# Reshaping a helical minibinder against an apricot DUF4219 protein

The starting design is an 87-residue minibinder that lays its second and third helices against a mostly helical surface of a DUF4219 domain-containing protein from apricot, Prunus armeniaca.

Target sequence: MERQYGSSSHPPQFNGENYGEWKARIQAYIWAQGDDVWDLVLEGYAAPTKTERTIEKRKIETKDGVEEKDVVVSEFQIPKPKIEWTAEEKAMSVYNQKGIHAIFVAISSEQFAHIRNCKTSKEVWDNLIIVQGE

Starting binder: SRFDGFYELVKELEEFIEKAEKGEYTAEEIDEGFIKFSEEWDKLVDYFFEKLNELSDEDLGELEEIIEEFNELLMILYKLYLEKEEQ

Backbone model:
């Protein structure tokens, strides 16, 4: 983690011309923010989840009589509450935010209209490509 | 709290957005505010990583939430800038 990210808060601005050149420069800018920041742009951030289970007590007949047993009747993934996140999970969320921020600071109004509802740095990045006909 | 300064920055940004929504700023003033608050957000992110191995999980969680909220507000402010530019 380097202070130069904050001191270099003026990334390459897209002026409407030479999209390919601009994209290469903004990619280099994002990569300079850290490998983890760029990796999430490529691979996608996913908020942590945890397994939720529903358990039901059932009476089961055995040769020794009736026994009560806990039976798992459903299992699914739910969002992990932020209070339960590890330090690493928190750091990944911040890396995702750094990627989102770096792109937003550098784009034109036309590009912004297409990415304003994106939730991850990968979504922001990929929608730039789609919008520009990549 | 330990992060009172950061909460004050969030409040300042919220107030700036509110005034921008009321039409109190030109597009240039909104852009200048966006740049200023983006720099403060960068410092907050730098602080988070500087303290990653020193702060409790609870404090790190509080900082992460501030970072996320602040960035969401910055995106709202940028949207207002773009709308003002179109007028």
């Amino acid at each position: 983690m380097e202070r130069q990210y904050g001191s270099s808060s003026h990334p390459p601005q897209f002026n409407g011309e030479n999209y390919g050149e601009w994209k290469a420069r903004i990619q280099a800018y994002i990569w300079a923010q850290g490998d983890d920041v760029w990796d999430l742009v490529l691979e996608g951030y996913a908020a942590p989840t945890k397994t939720e289970r529903t358990i039901e007590k059932r009476k089961i007949e055995t040769k020794d009589g009736v026994e009560e047993k806990d039976v798992v009747v459903s299992e699914f993934q739910i969002p992990k509450p932020k209070i339960e996140w590890t330090a690493e999970e928190k750091a990944m969320s911040v890396y995702n935010q750094k990627g989102i921020h770096a792109i937003f600071v550098a784009i034109s109004s036309e590009q912004f209209a297409h990415i304003r509802n994106c939730k991850t740095s990968k979504e922001v990045w990929d929608n730039l490509i789609i919008v520009q006909g990549e | 709290s330990r992060f009172d300064g950061f909460y004050e920055l969030v409040k300042e940004l919220e107030e700036f957005i509110e005034k921008a929504e009321k039409g109190e700023y030109t597009a240039e003033e909104i852009d200048e505010g966006f740049i200023k608050f983006s720099e403060e957000w960068d410092k907050l992110v730098d602080y988070f990583f500087e303290k990653l191995n020193e702060l409790s999980d609870e404090d790190l969680g509080e900082l992460e939430e501030i970072i996320e909220e602040f960035n969401e507000l910055l995106m709202i402010l940028y949207k207002l800038y773009l709308e003002k530019e179109e007028q």

The binder's Phe48, Phe49 and Ile67 gather around target Val94, while its Trp41 lies across target Gln97, Lys98 and His101. Binder Glu64 and Glu68 form salt bridges with target Lys82. Farther along, binder Tyr78, Lys79 and Leu82 meet target Phe112.

All structures and outcomes here are computed predictions, not laboratory measurements. Each round makes substitutions in the parent, the best binder so far, and is compared with it.

## Round 1: Asp46→Asn + Glu68→Asn

Asp46 has no lasting target contact, while Glu68 pairs with target Lys82 and rests against Gln97. What happens when both acids become amides?

Result: Predicted binding is essentially unchanged, and the parent stays. Asn68 gives up the salt bridge but hydrogen-bonds to target Ser93, and binder Ser38 gains a hydrogen bond to target His101. These may offset the loss.

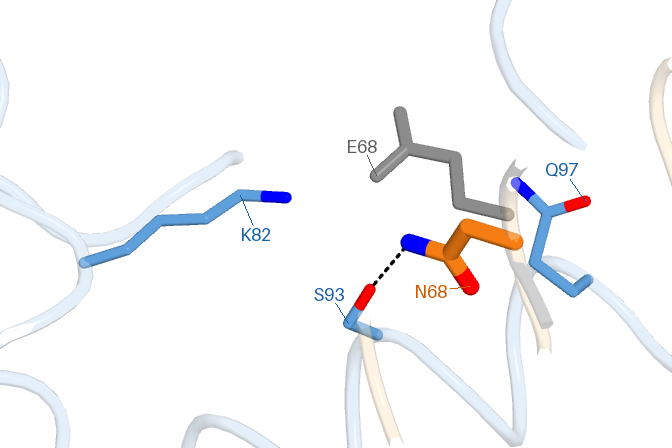
Glu68→Asn near target Lys82, Ser93 and Gln97, with the old side chain gray, the new one orange and target residues blue. Throughout, dashed lines are the polar contacts of just the one model drawn; the text counts only contacts that most of the models share.

## Round 2: Ile67→Val + Leu74→Gln

Ile67 sits against target Val94, and Leu74 grazes target His101. How does the binder take a shorter side chain at one and a polar one at the other?

Result: Predicted binding is much weaker, and the binder cannot be placed reliably. Lost hydrophobic contact, at the interface or between the binder's helices, is a possible cause.

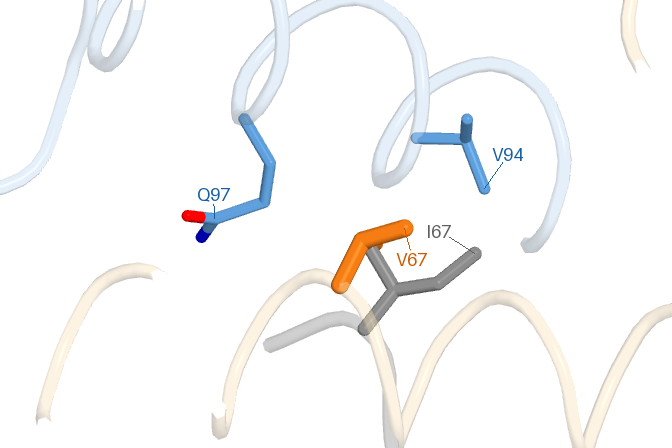
Ile67→Val beside target Val94 and Gln97.

## Round 3: Ser38→Val + Phe49→Ala

Ser38 brushes target His101, while Phe49 covers target Ala91, Val94 and Tyr95. What comes of making the serine hydrophobic and removing the ring?

Result: The pair is predicted to be very harmful, leaving no trustworthy pose. Alanine probably cannot fill the ring's space, though valine, which fits helices poorly and lacks serine's hydroxyl, could contribute.

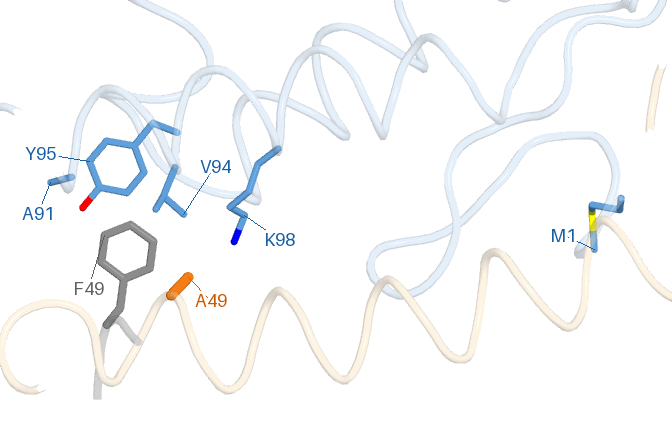
Phe49→Ala with target Ala91, Val94, Tyr95 and Lys98.

## Round 4: Ile67→Leu + Glu68→Lys

Ile67 contacts target Val94, and Glu68 bridges to target Lys82. What do a leucine and a charge reversal do here?

Result: Predicted binding is weaker. Leu67 still reaches target Val94, but Lys68 puts a positive charge near target Lys82, and binder Phe49 loses target Ala91. Since an uncharged asparagine was tolerated at 68, repulsion seems a likelier explanation than the missing salt bridge alone.

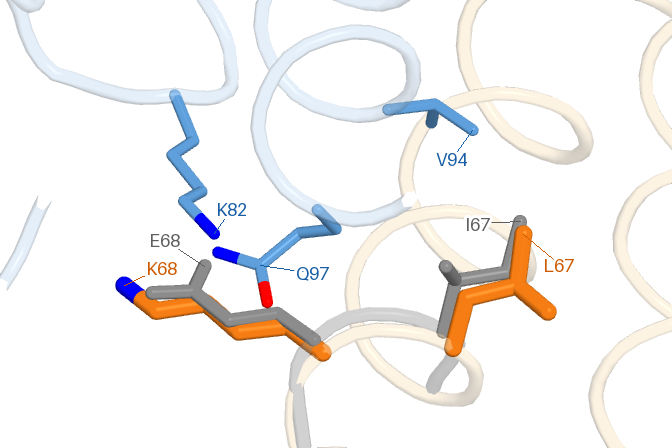
Ile67→Leu + Glu68→Lys near target Lys82, Val94 and Gln97.

## Round 5: Phe48→Leu + Glu68→Gln

Phe48 lies over target Lys90, Ala91 and Val94, and Glu68 pairs with target Lys82. How do a smaller hydrophobe and a neutral amide compare?

Result: Binding is predicted to be far weaker, with no dependable placement. Round 1 tolerated an amide at 68, so suspicion falls on losing the broad Phe48 ring, although that substitution is not tested alone.

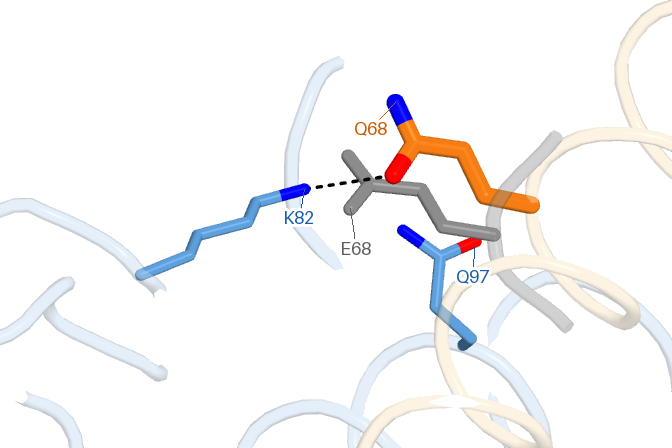
Glu68→Gln beside target Lys82 and Gln97.

## Round 6: Glu64→Asp + Met75→Leu

Glu64 bridges to target Lys82, hydrogen-bonds to Ser93 and lies along Lys90 and Val94. Met75 touches target Phe104. What follows from two conservative swaps?

Result: Together they are predicted to be harmful. Leu75 keeps its partner, but Asp64 retains only the salt bridge, and binder Glu68 loses target Gln97. Glutamate's length seems to matter as well as its charge.

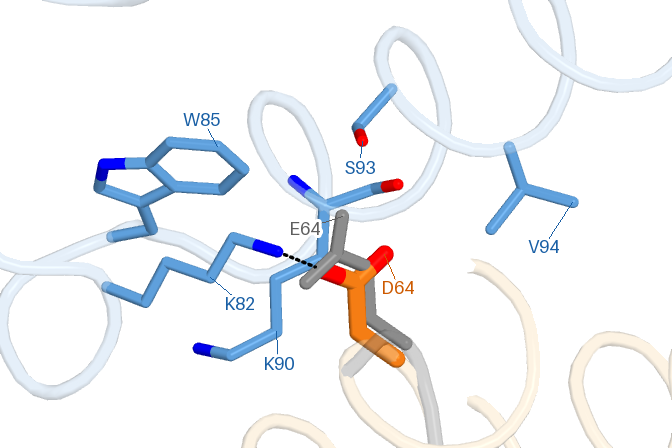
Glu64→Asp among target Lys82, Lys90, Ser93 and Val94.

## Round 7: Tyr78→His + Lys79→Gln

Both residues touch target Phe112, and Tyr78 also hydrogen-bonds to the backbone of target Ile107. What is the effect of a smaller ring and one less positive charge?

Result: Predicted binding is much stronger, and this becomes the parent. His78 hydrogen-bonds to target Arg3 and the Phe104 backbone, while nestling against Phe104, Val105 and Phe112. Gln79 keeps target Phe112, and binder Tyr81 gains target Arg3. Histidine may fit more snugly, and removing lysine may ease repulsion from target Arg116; their shares cannot be separated.

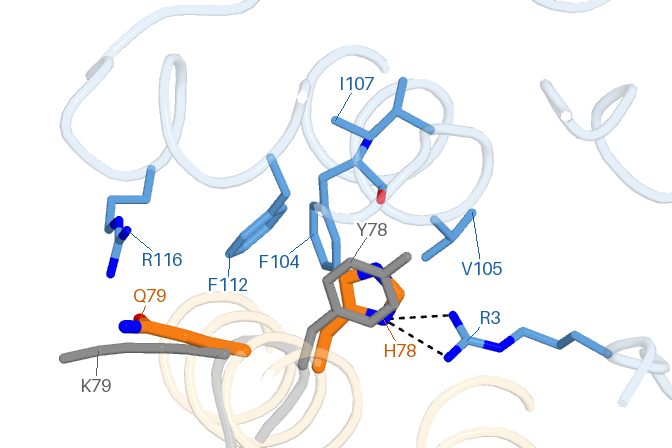
Tyr78→His + Lys79→Gln with target Arg3, Phe104, Val105, Ile107, Phe112 and Arg116.

## Round 8: Phe34→Lys + Glu65→Lys

Phe34 rests on target Val105, and Glu65 lies against target Lys82. How does lysine fare at both?

Result: Predicted binding becomes far weaker. Neither lysine holds a target contact, and binder Asp31 and Tyr81 both lose target Arg3. Lysine is probably a poor match for both a hydrophobic patch and a positive neighbor.

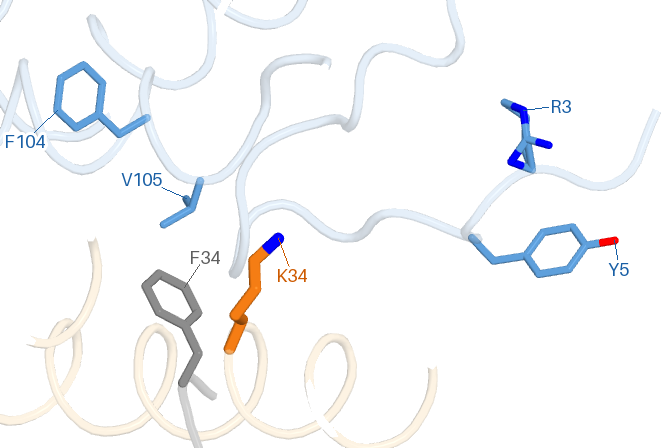
Phe34→Lys near target Arg3, Tyr5, Phe104 and Val105.

## Round 9: Gly61→Thr + Asn71→Asp

Gly61 skims target Lys90, while Asn71 hydrogen-bonds to the side chain and backbone of target Gln97. What do added bulk and an added acid bring?

Result: The combination is predicted to be harmful. Thr61 reaches target Lys82, and Asp71 bonds to target His101 instead of Gln97. Binder Glu64 also loses its close fit against target Ser93. Aspartate lacks asparagine's hydrogen-bond donor, which may explain the decline.

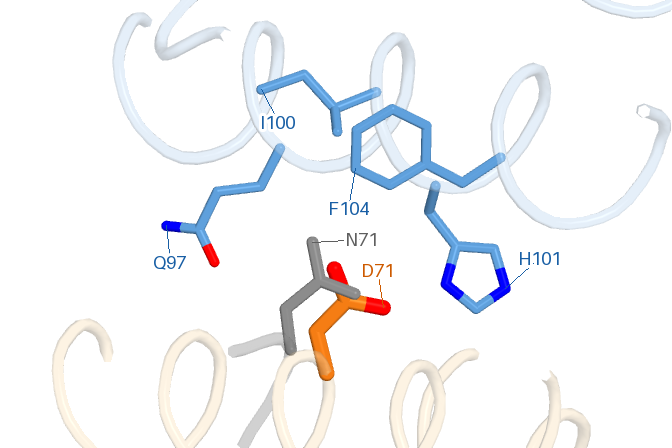
Asn71→Asp beside target Gln97, Ile100, His101 and Phe104.

## Round 10: Glu28→Asp + Leu60→Tyr

Glu28 touches target Met1, and Leu60 sits against target Ala87 and Lys90. What if the acid shrinks and the leucine becomes aromatic?

Result: Much weaker binding is predicted. Asp28 loses its contact, Tyr60 keeps only target Lys90, and binder Asp31 and Tyr81 part from target Arg3. The rigid ring may not settle where leucine does.

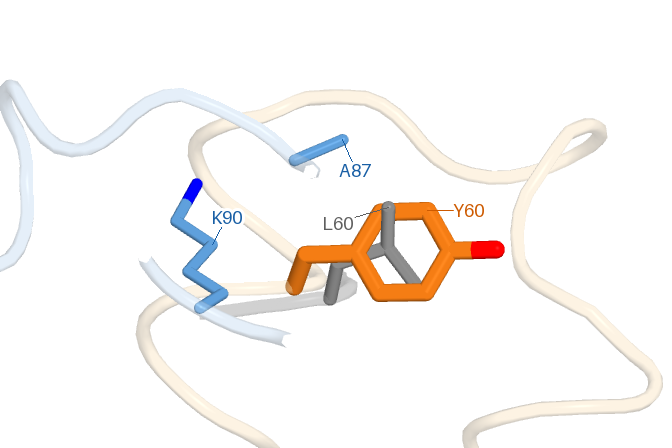
Leu60→Tyr next to target Ala87 and Lys90.

## Round 11: Trp41→Tyr + Gln79→Asn

Trp41 spans target Gln97, Lys98 and His101, while Gln79 touches target Phe112. How does the interface respond to smaller relatives of each?

Result: Predicted binding is weaker, even though Asn79 adds a hydrogen bond to target Arg116. Tyr41 reaches only target His101, and binder Val45 loses target Lys98. Tyrosine likely covers too little of the helix that tryptophan spans.

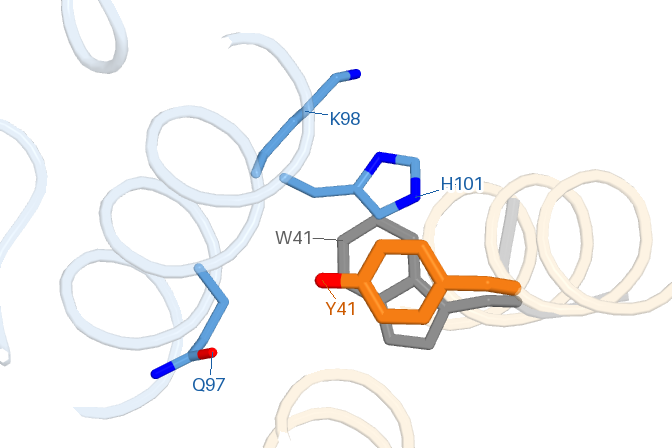
Trp41→Tyr with target Gln97, Lys98 and His101.

## Round 12: Phe34→Leu + Leu60→Phe

Phe34 meets target Val105, and Leu60 meets target Ala87 and Lys90. What happens when they trade side chains?

Result: The exchange is predicted to be very harmful. Leu34 has no lasting target contact, and Phe60, like tyrosine before it, misses target Ala87. Both stay hydrophobic, so shape appears to matter at one or both sites.

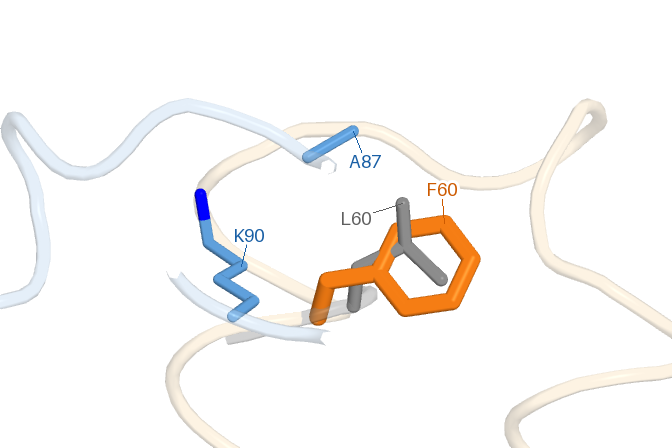
Leu60→Phe next to target Ala87 and Lys90.

## Round 13: Asp31→Ser + Gly33→Ala

Asp31 forms a salt bridge with target Arg3, while Gly33 has no regular partner on the target. What do serine and alanine change?

Result: Predicted binding is stronger, giving a new parent. The contacts do not explain it: neither new residue holds onto the target, and binder Tyr81 loses target Arg3 too. Alanine may stabilize the binder's helix better than glycine. The Arg3 contacts appear dispensable, so their loss probably does not explain earlier setbacks.

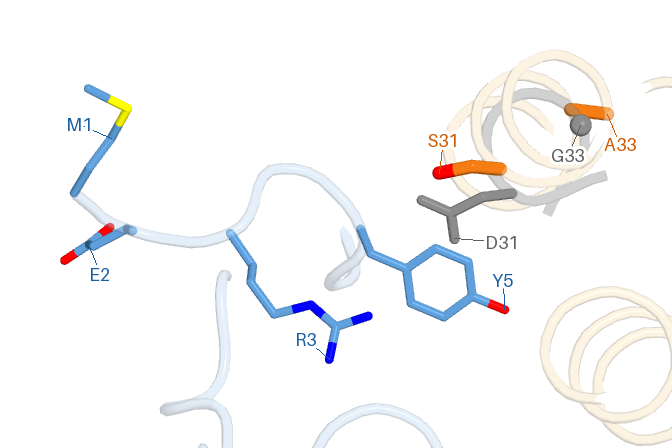
Asp31→Ser + Gly33→Ala near target Met1, Glu2, Arg3 and Tyr5.

## Round 14: Glu65→Asp + Gln79→Asp

In this parent, Glu65 only grazes target Lys82, and Gln79 lies against target Phe112. How does aspartate do at both?

Result: The pair is predicted to be harmless but no real advance, so the parent stays. Asp65 bridges to target Lys82 and Asp79 to target Arg116. However, position 79 leaves target Phe112, and binder Glu64 loses target Lys90. Exposed salt bridges often add little, and lost packing may cancel their benefit.

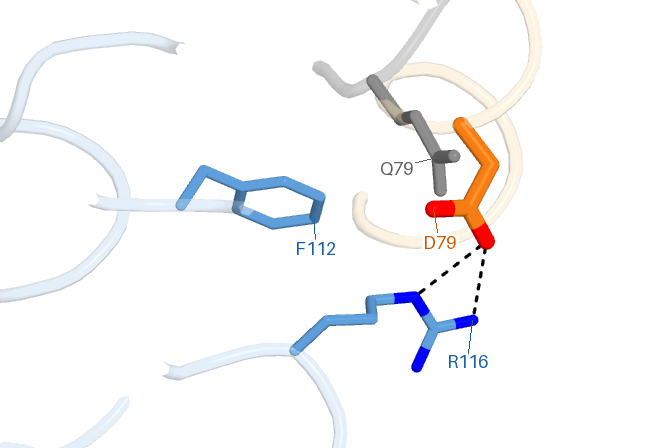
Gln79→Asp with target Phe112 and Arg116.

## Round 15: Val45→Asp + Glu64→Tyr

Val45 contacts target Lys98, while Glu64 engages target Lys82, Lys90, Ser93 and Val94. What results from an acid at 45 and a ring at 64?

Result: Predicted binding is far weaker, and no reliable pose emerges. Tyrosine cannot make the salt bridge and may crowd the target helix, while aspartate could be costly to bury. Either might be responsible.

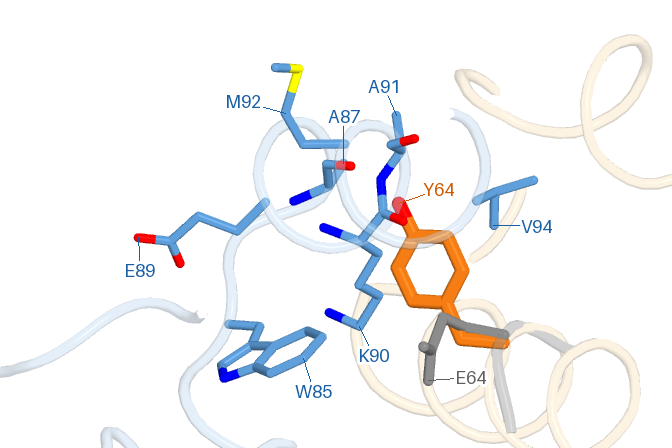
Glu64→Tyr, laid onto the parent's pose, near target Trp85, Ala87, Lys90, Ala91 and Val94.

## Round 16: Phe49→Gln + Glu65→Arg

Phe49 covers target Ala91, Val94 and Tyr95, and Glu65 brushes target Lys82. How do an amide and a positive charge serve instead?

Result: Binding is predicted to be weaker. Gln49 keeps only target Tyr95, Arg65 finds no lasting partner, and binder Asn71 loses its bond to the target's Gln97 backbone. Reduced hydrophobic cover, as in round 3, is a plausible cause, as is a positive charge near target Lys82.

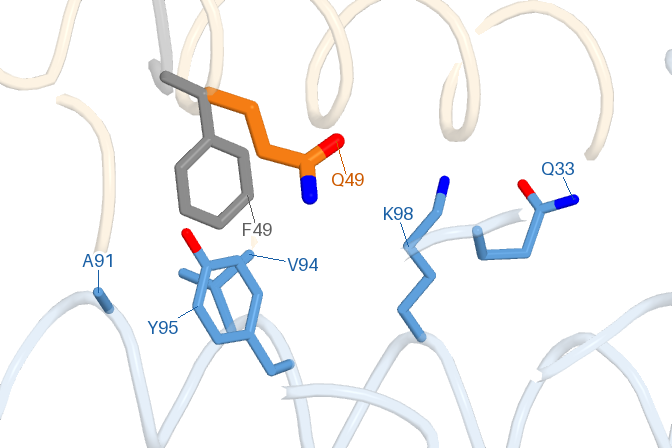
Phe49→Gln with target Ala91, Val94, Tyr95 and Lys98.

## Round 17: Ile35→Gln + Leu52→Lys

Ile35 makes no consistent target contact, and Leu52 just reaches target Ala87. What happens when both turn polar?

Result: The substitutions are predicted to be helpful and are carried into a new parent. Lys52 lies against target Ala91, presumably through its hydrocarbon stem, while Gln35 stays clear of the target. Polar groups may suit these edge positions, though the contacts offer only a partial explanation.

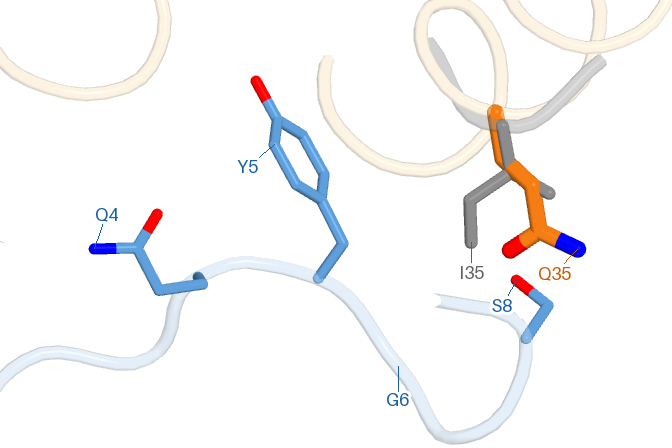
Ile35→Gln near target Gln4, Tyr5, Gly6 and Ser8.

## Round 18: Gln35→Lys + Ser38→Phe

Gln35 has no firm target contact, while Ser38 now hydrogen-bonds to target His101. What do a lysine and a large ring do?

Result: Predicted binding is much weaker. Lys35 grazes target Tyr5, and Phe38 meets target His10, His101 and Val105 but cannot make serine's hydrogen bond. Together with round 3, this suggests that position 38 prefers something small and polar.

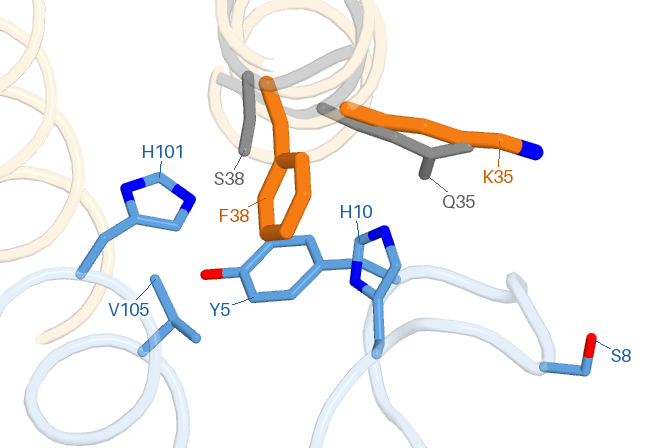
Gln35→Lys + Ser38→Phe with target Tyr5, His10, His101 and Val105.

## The final design

The best design is the round 17 parent, carrying Asp31→Ser + Gly33→Ala + Ile35→Gln + Leu52→Lys + Tyr78→His + Lys79→Gln.

Final binder: SRFDGFYELVKELEEFIEKAEKGEYTAEEISEAFQKFSEEWDKLVDYFFEKKNELSDEDLGELEEIIEEFNELLMILHQLYLEKEEQ

Its predicted binding is much stronger than the starting design's, and its interface is modelled with confidence. In this pose, binder Ser31, Phe34, His78 and Tyr81 surround target Tyr5, with His78 hydrogen-bonding to it.

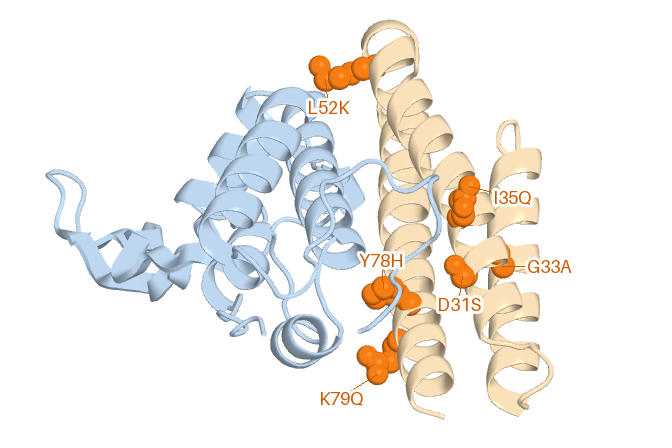
The final complex, with the target pale blue, the binder pale orange and the side chains that differ from the start as orange spheres.

## What this target wants

Substitutions came in pairs, so preferences at single positions are inferences. The predictions favor broad aromatic cover: binder Phe48 and Phe49 around target Ala91 and Val94, Trp41 across target Gln97, Lys98 and His101, and Phe34 on target Val105. Beside these, they favor keeping aliphatic Val45, Leu60 and Ile67.

Among polar contacts, they favor a full-length Glu64 reaching target Lys82 and Ser93, the Asn71 amide at target Gln97, and a small Ser38 at target His101. Near target Phe104 and Phe112, binder His78 with Gln79 gives the largest predicted gain. At the margins, Ser31 with Ala33 and Gln35 with Lys52 are also favored.

The predictions argue against shrinking the aromatic side chains at 34, 41, 48 and 49, putting rings at 38, 60 or 64, and placing positive charges at 65 or 68 near target Lys82. Extra salt bridges alone promise little when they displace close packing.